Designing a nanobody against response regulator Rcp1

The target is response regulator Rcp1 from Planctomycetota: MTEQNATVLIVEDDEVDVELVTRGLKKRSLPFGIHAMTDGSTALEFMRRKMPTDEQQRLIVLLDLNMPRMNGHEFLAELRRDESLRKTIVFVLTTSSLEADRSQAYDNNVAGYFVKSNMDGLLDMLGIYADHVEFPSLSSAG

The starting nanobody, numbered sequentially along its chain, is: QVQLQESGGGLVQPGGSLRLSCAASGTIIRLYPMGWYRQAPGKERELVASILLNGITLYAESVEGRFTISRDNVKNTLYLQMNSLKPEDTAMYYCRDLFEGSWGQGTQVTVSS

Co-folded model of the target and the binder:
């Protein structure tokens, strides 16, 4: 197992929110590599064709649900259908607190669902995640 | 709207054990990431344990191997089993809903000989 830092892929169309996540990770001194993509289809293309293989092996996706063209639910569904990507660890970070959105994300095996007004809870949890030698995978937890 | 009520704190000797409970209402803890934080005197709150939607648990290095987070989905209750307690574990312990950020009122754990 290499000692490479984990990579965070932010899938979020709002550059202010991308900056807030990025600042939050830096403020906590979390040593993630960071990529940001502005919509789901661009993010999928990046993951399939452009992301270095070593980064893909230690990848966490932070996903907003409310995006134009391919929204977060569509992105997540496509991700879970792709044999090479279906085990990707995804945390939802969104403005939506609707039960339907949470239920749909849960049905697609997200690791967590966080509202943007409580971003610090997500970032604290990622701090513990970064301390682990080996990342837990969705398949090992069920 | 979310209400979290911690219990189970107390005074214990070094090497002892305690089990903290967090009874939840206004949320379904199976559906959200949950965590235990602690705050020692003069220090900031720190997350010490979390449990994710699929049951994966994560621990701060300072407590790994000694503390165990779990939940009972029927009782809608989060637990923290604390073994091999040290004076450094003395703190107010808080349960937190990591989805919306709701906090409990805390329960004091004091480890002293």
């Amino acid at each position: 197992m290499t000692e490479q830092n984990a990579t965070v892929l932010i899938v979020e169309d709002d550059e202010v929110d991308v900056e807030l996540v990025t600042r939050g990770l830096k403020k906590r001194s979390l040593p993630f590599g960071i990529h940001a993509m502005t919509d789901g289809s661009t993010a999928l293309e990046f993951m399939r064709r452009k992301m270095p293989t070593d980064e893909q092996q230690r990848l966490i996706v932070l996903l907003d649900l409310n995006m134009p063209r391919m929204n977060g639910h569509e992105f997540l569904a496509e991700l879970r259908r792709d044999e090479s990507l279906r085990k990707t660890i995804v945390f939802v970070l969104t403005t939506s607190s609707l039960e339907a959105d949470r239920s749909q994300a849960y049905d697609n095996n997200v690791a967590g669902y966080f509202v943007k007004s409580n971003m610090d809870g997500l970032l604290d949890m990622l701090g513990i995640y970064a301390d682990h030698v080996e990342f837990p995978s969705l398949s090992s937890a069920g | 709207q979310v209400q979290l009520q911690e219990s189970g704190g107390g005074l214990v000797q070094p090497g002892g054990s305690l089990r903290l409970s967090c009874a939840a209402s206004g949320t379904i803890i199976r559906l959200y990431p949950m965590g235990w934080y602690r705050q020692a005197p003069g220090k900031e709150r720190e997350l010490v344990a979390s449990i994710l939607l699929n049951g994966i648990t994560l621990y701060a290095e300072s407590v790994e191997g000694r503390f165990t987070i779990s939940r009972d989905n029927v009782k809608n209750t989060l637990y923290l089993q604390m073994n091999s307690l040290k004076p450094e574990d003395t703190a107010m312990y808080y349960c937190r809903d990591l989805f919306e950020g709701s906090w409990g009122q805390g329960t004091q754990v004091t480890v002293s000989s």

All structures here are models, and the effects on binding are computed estimates that no experiment has tested.

1. We begin with Leu53→Ile in the binder's CDR2, and computed binding goes down. The swap keeps the side chain's size but moves its branch closer to the backbone. Neither version settles into a reliable position on the target, so we have no contacts to explain the drop. The starting design remains our reference, the best so far, on which the next variant is built.

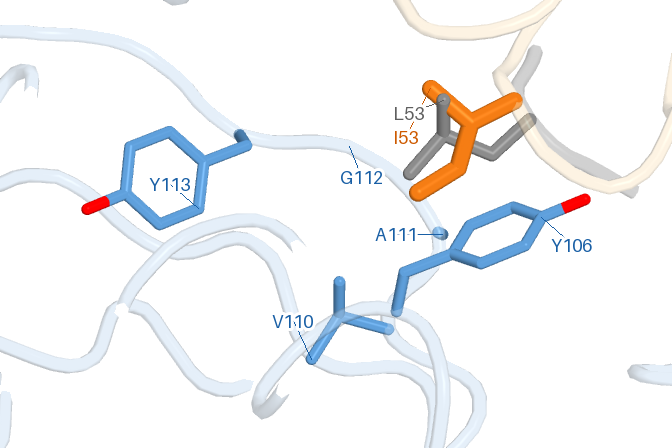
Leu53→Ile near target Tyr106, Ala111 and Tyr113, with the old side chain in gray, the new one in orange and the target's residues in blue. Dashes in these pictures mark polar contacts in a single prediction; the text counts only contacts that most of the models share.

2. With Pro33→Ser in CDR1, computed binding goes up. The proline design had no dependable placement, whereas the serine hydrogen-bonds to the backbone of target Ala111. Proline has no hydrogen-bond donor and stiffens the chain, so removing it may help the loop settle against the target. This variant becomes the reference.

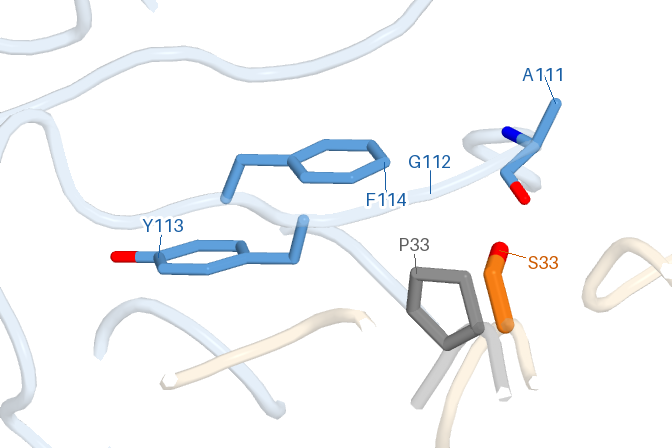
Pro33→Ser beside target Ala111, Gly112, Tyr113 and Phe114.

3. Next comes Phe99→Thr in CDR3, which sends computed binding sharply up. The phenylalanine lay against target Ser97, Arg102, Tyr113 and Val115, and its backbone hydrogen-bonded to that of Val115. Threonine keeps the backbone bond and the Tyr113 contact, and adds a hydrogen bond to the backbone of Tyr113.

Elsewhere, binder Tyr32 gains a hydrogen bond to target Arg102, binder Ser33 meets target Phe114, and binder Arg96 forms a salt bridge with target Asp124, although binder Leu52 leaves target Tyr129. A small polar side chain probably suits the exposed backbone of this strand better than a bulky ring. We carry Thr99 forward.

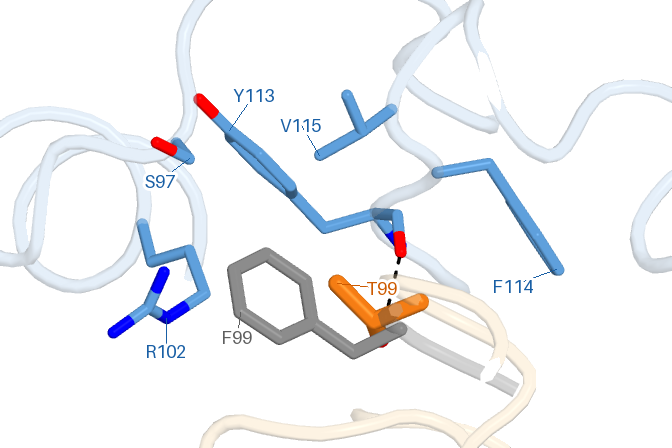
Phe99→Thr among target Ser97, Arg102, Tyr113, Phe114 and Val115.

4. Back in CDR1, Leu31→Met brings computed binding down. Leucine rests on the ring of target Tyr106, while the more flexible methionine finds no lasting partner. Its neighbors suffer too, as binder Tyr32 loses its bond to target Arg102 and binder Ser33 parts from target Phe114. Leu31 may help seat the whole loop, and it stays.

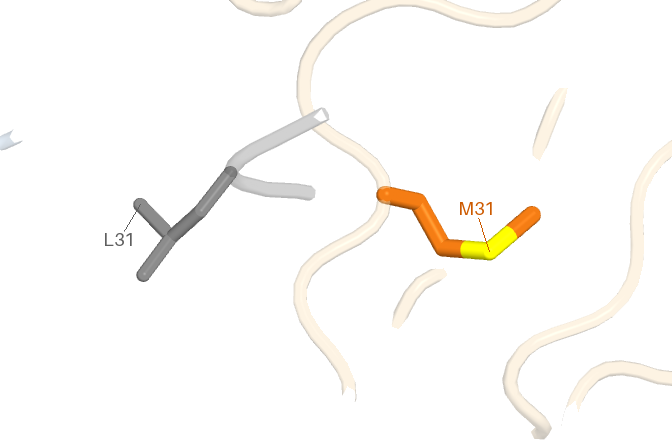
Leu31→Met, with the old binder overlaid on the new pose and no target residue near enough to draw.

5. At the same position we try Leu31→Trp, and computed binding goes down. Tryptophan lies against target Tyr106 just as leucine does, so the contacts do not explain the loss. The larger ring gains no new partner, and we keep the reference.

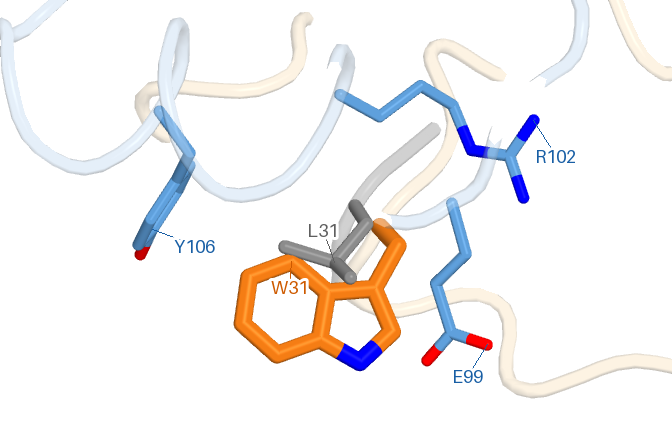
Leu31→Trp near target Glu99, Arg102 and Tyr106.

6. For Leu98→Arg/Gly101→Ile, both in CDR3, computed binding falls steeply. In the reference, Leu98 sits against target Phe114 and hydrogen-bonds through its backbone to target Asn118, which Gly101 only grazes. The variant has no reliable docked position at all. A charge in a hydrophobic spot could be responsible, as could bulk in place of a flexible glycine, but the pair cannot be separated. Both swaps are dropped.

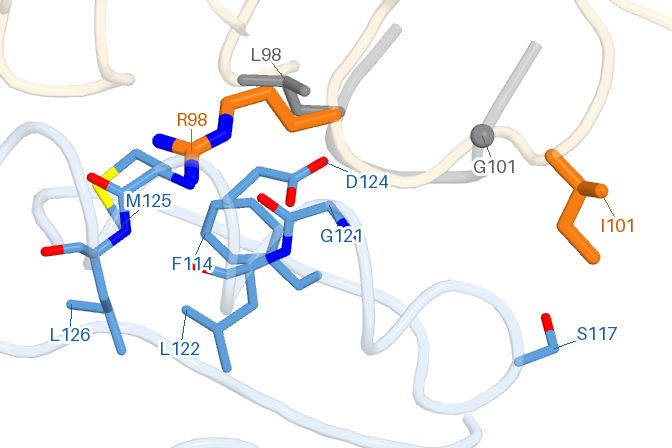
Leu98→Arg/Gly101→Ile, with the variant overlaid on the earlier design's pose near target Phe114, Gly121, Asp124 and Met125.

7. Combining Leu31→Phe/Thr99→Asn, in CDR1 and CDR3, lowers computed binding. Phenylalanine preserves the contact with target Tyr106. Asparagine still touches target Tyr113 and pairs with the backbone of target Val115, but it lacks threonine's hydrogen bond to the Tyr113 backbone. Binder Leu53 picks up target Val110, while the Ser33 contact with target Phe114 and the Arg96 salt bridge disappear. Either swap could account for the decline, and neither is kept.

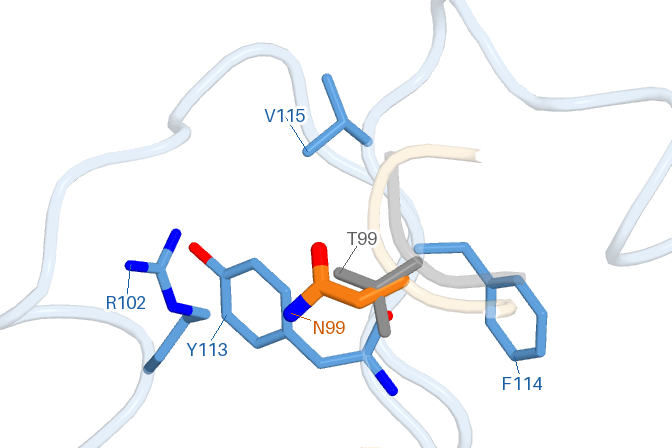
Thr99→Asn beside target Arg102, Tyr113, Phe114 and Val115.

8. When we make Glu100→His in CDR3, computed binding goes down. Glutamate forms a salt bridge with target Arg102, whereas histidine leans on target Val115. Binder Tyr32 also loses its hydrogen bond to Arg102, so the cost may come from disturbing both links to that arginine together. Glu100 stays.

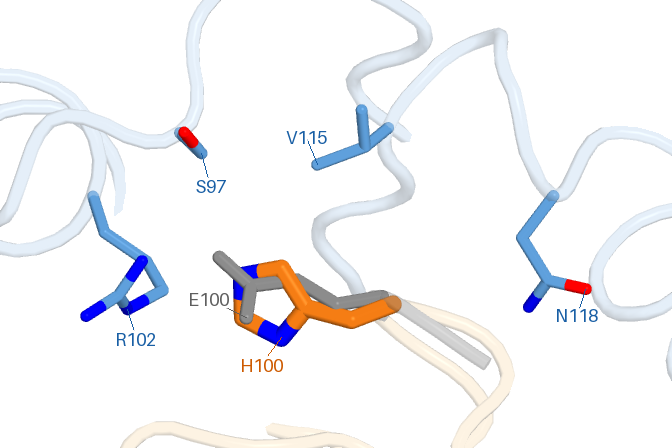
Glu100→His near target Ser97, Arg102, Val115 and Asn118.

9. Now take Tyr59→Arg/Arg96→His, in CDR2 and CDR3, for which computed binding goes up. Tyr59 only brushed target Ile128 and His132, and the new arginine brushes Ile128. His96 preserves the hydrogen bond to target Asn118 but gives up the salt bridge with target Asp124, while binder Leu98 gains a contact with target Gly121.

The shorter histidine might let CDR3 sit closer, though we cannot credit either swap alone. We can say that the design improves without that salt bridge. Both swaps enter the reference.

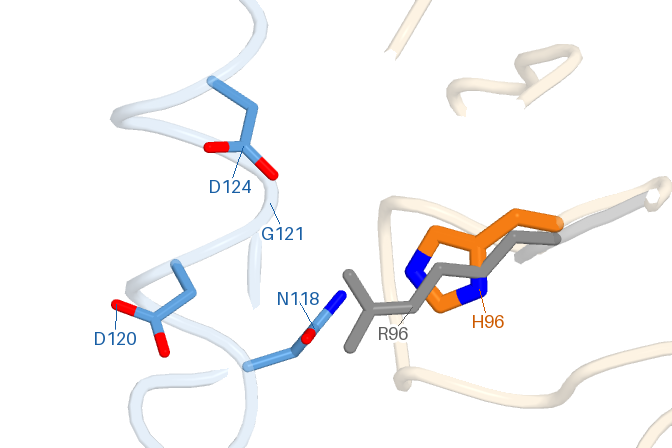
Arg96→His near target Asn118, Asp120, Gly121 and Asp124.

10. Returning to CDR1 with Ser33→Val, we see computed binding rise. Serine touched target Phe114, and valine covers both Phe114 and Gly112, while binder Leu52 regains target Tyr129. Glycine leaves room on the strand's surface, and a compact hydrophobic side chain plausibly fills it better than a hydroxyl does. This is our new reference.

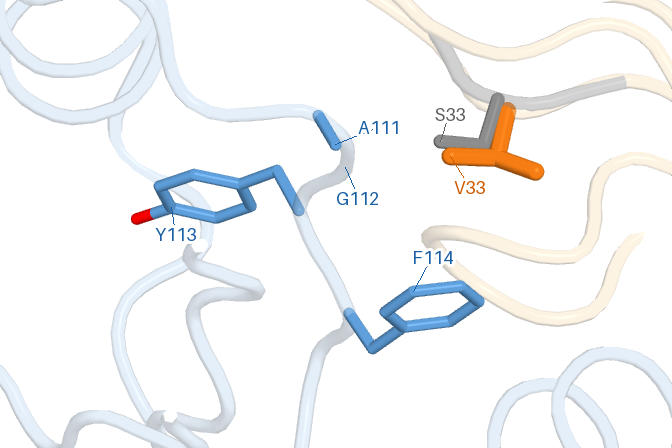
Ser33→Val against target Ala111, Gly112, Tyr113 and Phe114.

11. The pair Tyr32→Thr/Leu98→Ser, in CDR1 and CDR3, takes computed binding a long way down. Tyr32 lay against target Arg102 and hydrogen-bonded to it, while Leu98 engaged target Phe114, Gly121 and Asn118. Neither smaller replacement holds a stable contact. The binder shifts, pulling its framework Tyr37 off target Asp124 and its Leu53 off target Tyr106. We seem to have removed two supports at once, with the share of each unknown, and we discard the variant.

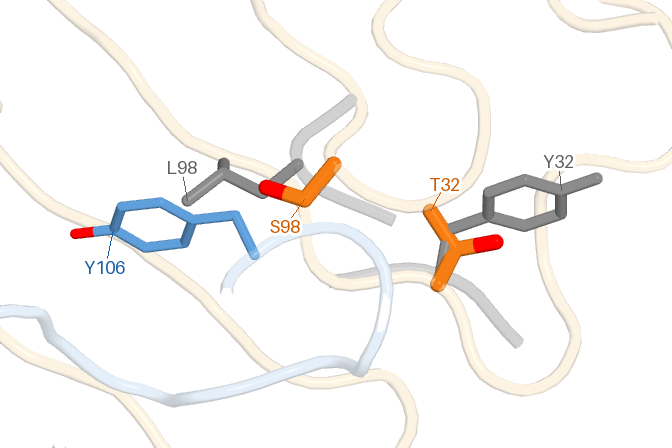
Tyr32→Thr/Leu98→Ser, with the old binder overlaid on the new pose and target Tyr106 drawn.

12. After Asp97→Tyr in CDR3, computed binding is down. Aspartate barely reaches target Asn118, and tyrosine has no consistent partner. The larger changes are next door, where binder His96 and Leu98 both lose their hydrogen bonds to Asn118, and Leu98 leaves target Phe114. New contacts, from binder Leu53 to target Val110 and binder Thr99 to Phe114, do not make up for this. Asp97 probably helps shape the loop, and we retain it.

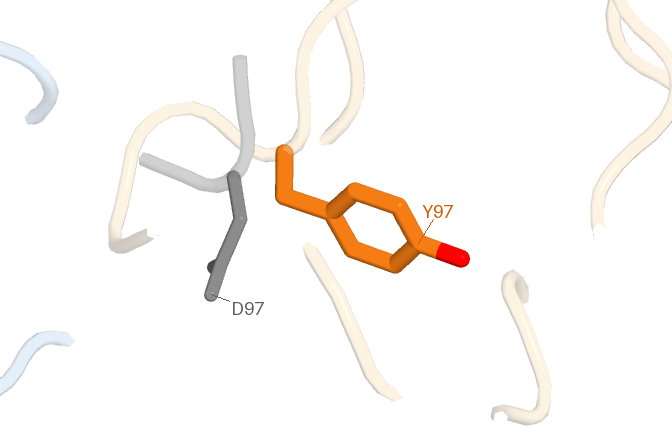
Asp97→Tyr, with no target residue close enough to be shown.

13. Leu53→Met in CDR2 leaves computed binding about level. Both side chains touch target Tyr106 and Gly112, and both residues pair with the backbone of target Ala111. Methionine trades packing on Ala111 for Val110 and Tyr113, while binder Leu52 loses target Tyr129. The gains and losses appear to cancel, so the reference keeps leucine.

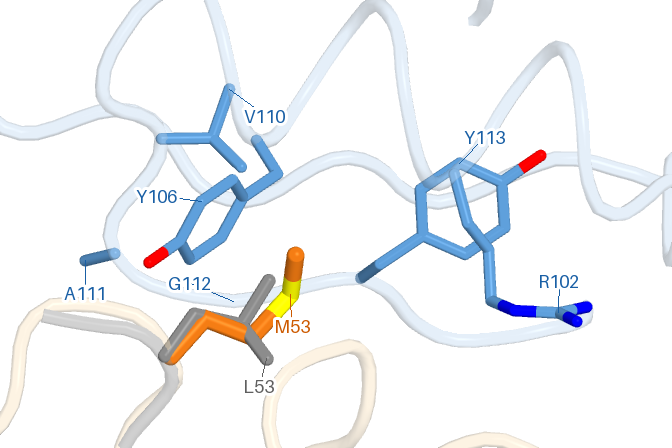
Leu53→Met among target Tyr106, Val110, Ala111, Gly112 and Tyr113.

14. One position along, Asn54→Tyr makes little difference to computed binding. Asparagine rests on target Ala111. Tyrosine instead lies against target Tyr106 and Asn109, hydrogen-bonding to the backbone of the first and also to the second, and binder Leu53 gains target Val110. The contacts alone would suggest an improvement, but polar bonds may earn little if they merely replace bonds to water. Asn54 stays.

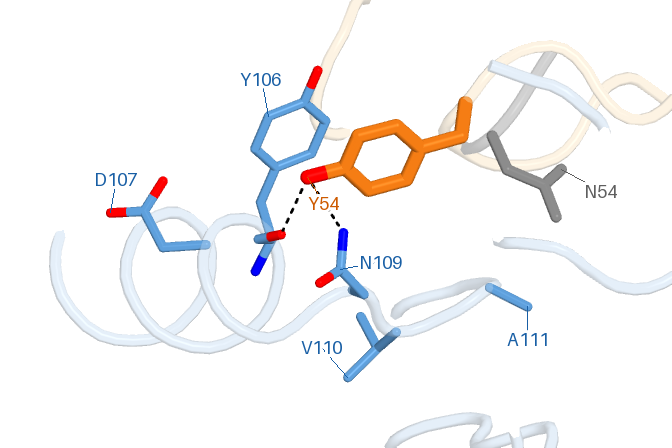
Asn54→Tyr near target Tyr106, Asn109, Val110 and Ala111.

15. With Val33→Leu in CDR1, computed binding drops heavily. Valine fits against target Gly112 and Phe114, but leucine loses both and only skims target Ala111, Met125 and Tyr129. Binder Asn54 also comes away from Ala111. Leucine is just one carbon larger, which suggests a tight space that takes serine, prefers valine and cannot accommodate a longer branch. We keep valine.

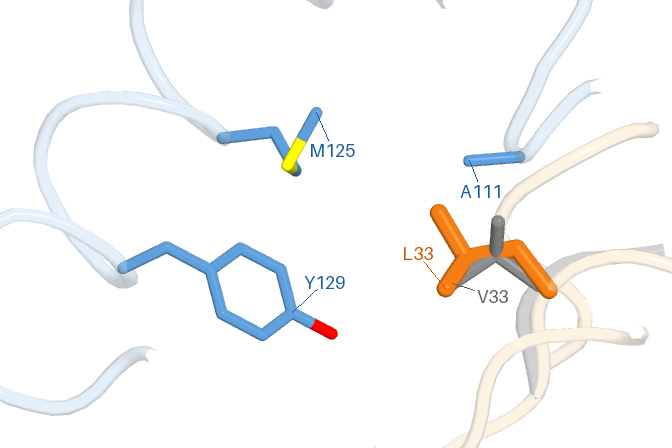
Val33→Leu, with the old binder overlaid on the new pose near target Ala111, Met125 and Tyr129.

16. For Glu100→Met in CDR3, computed binding holds roughly steady. The salt bridge with target Arg102 gives way to packing on target Ser97 and Val115, so a negative charge is not essential here. Unlike histidine, methionine leaves the bond between binder Tyr32 and Arg102 intact, which may explain why it is tolerated. The reference is unchanged.

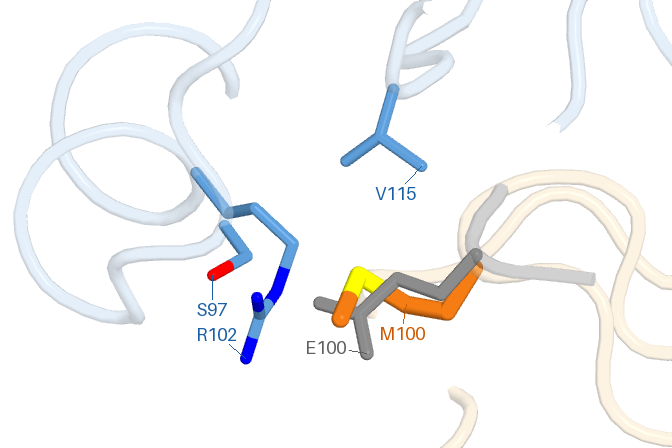
Glu100→Met beside target Ser97, Arg102 and Val115.

The best design overall is variant 10, which carries Pro33→Val/Tyr59→Arg/Arg96→His/Phe99→Thr. Its computed binding is far above that of the start, and its interface is modeled with confidence.

Its sequence is: QVQLQESGGGLVQPGGSLRLSCAASGTIIRLYVMGWYRQAPGKERELVASILLNGITLRAESVEGRFTISRDNVKNTLYLQMNSLKPEDTAMYYCHDLTEGSWGQGTQVTVSS

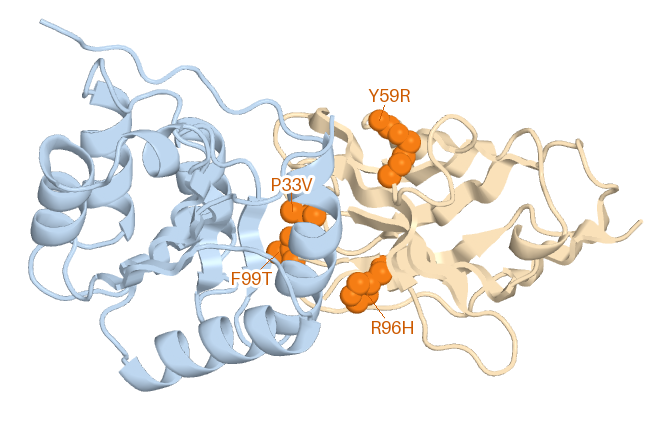
The final complex, with the target in pale blue, the binder in pale orange and the side chains that differ from the start as orange spheres.

So what does this target want? The predictions favor a binder that grips the strand from target Gly112 to Val115 and the loop residue just before it. Binder Leu53 pairs with the backbone of target Ala111, and binder Thr99 bonds to the backbone at target Tyr113 and Val115. Position 99 does best with small, polar threonine, and position 33 with compact, hydrophobic valine over target Gly112 and Phe114.

On one side, the models favor binder Leu31 on target Tyr106 and binder Tyr32 on target Arg102, with leucine or methionine at 53 and glutamate or methionine at 100. On the other, binder Leu98 covers target Phe114 and Gly121 and joins His96 in bonding to target Asn118. Binder Leu47, Leu52 and Leu58 cover the hydrophobic helix face formed by target Met125, Ile128 and Tyr129. Binder Tyr37 bonds to target Asp124, and binder Arg59 and Glu64 to target His132. Of these last six positions, only 59 was varied.

The predictions argue against proline or leucine at binder position 33, phenylalanine at 99, methionine or tryptophan at 31, tyrosine at 97 and histidine at 100. They also counsel care with Leu98, since both paired swaps that removed it lowered computed binding sharply. Throughout, they favor a close fit that preserves neighboring contacts over added bulk.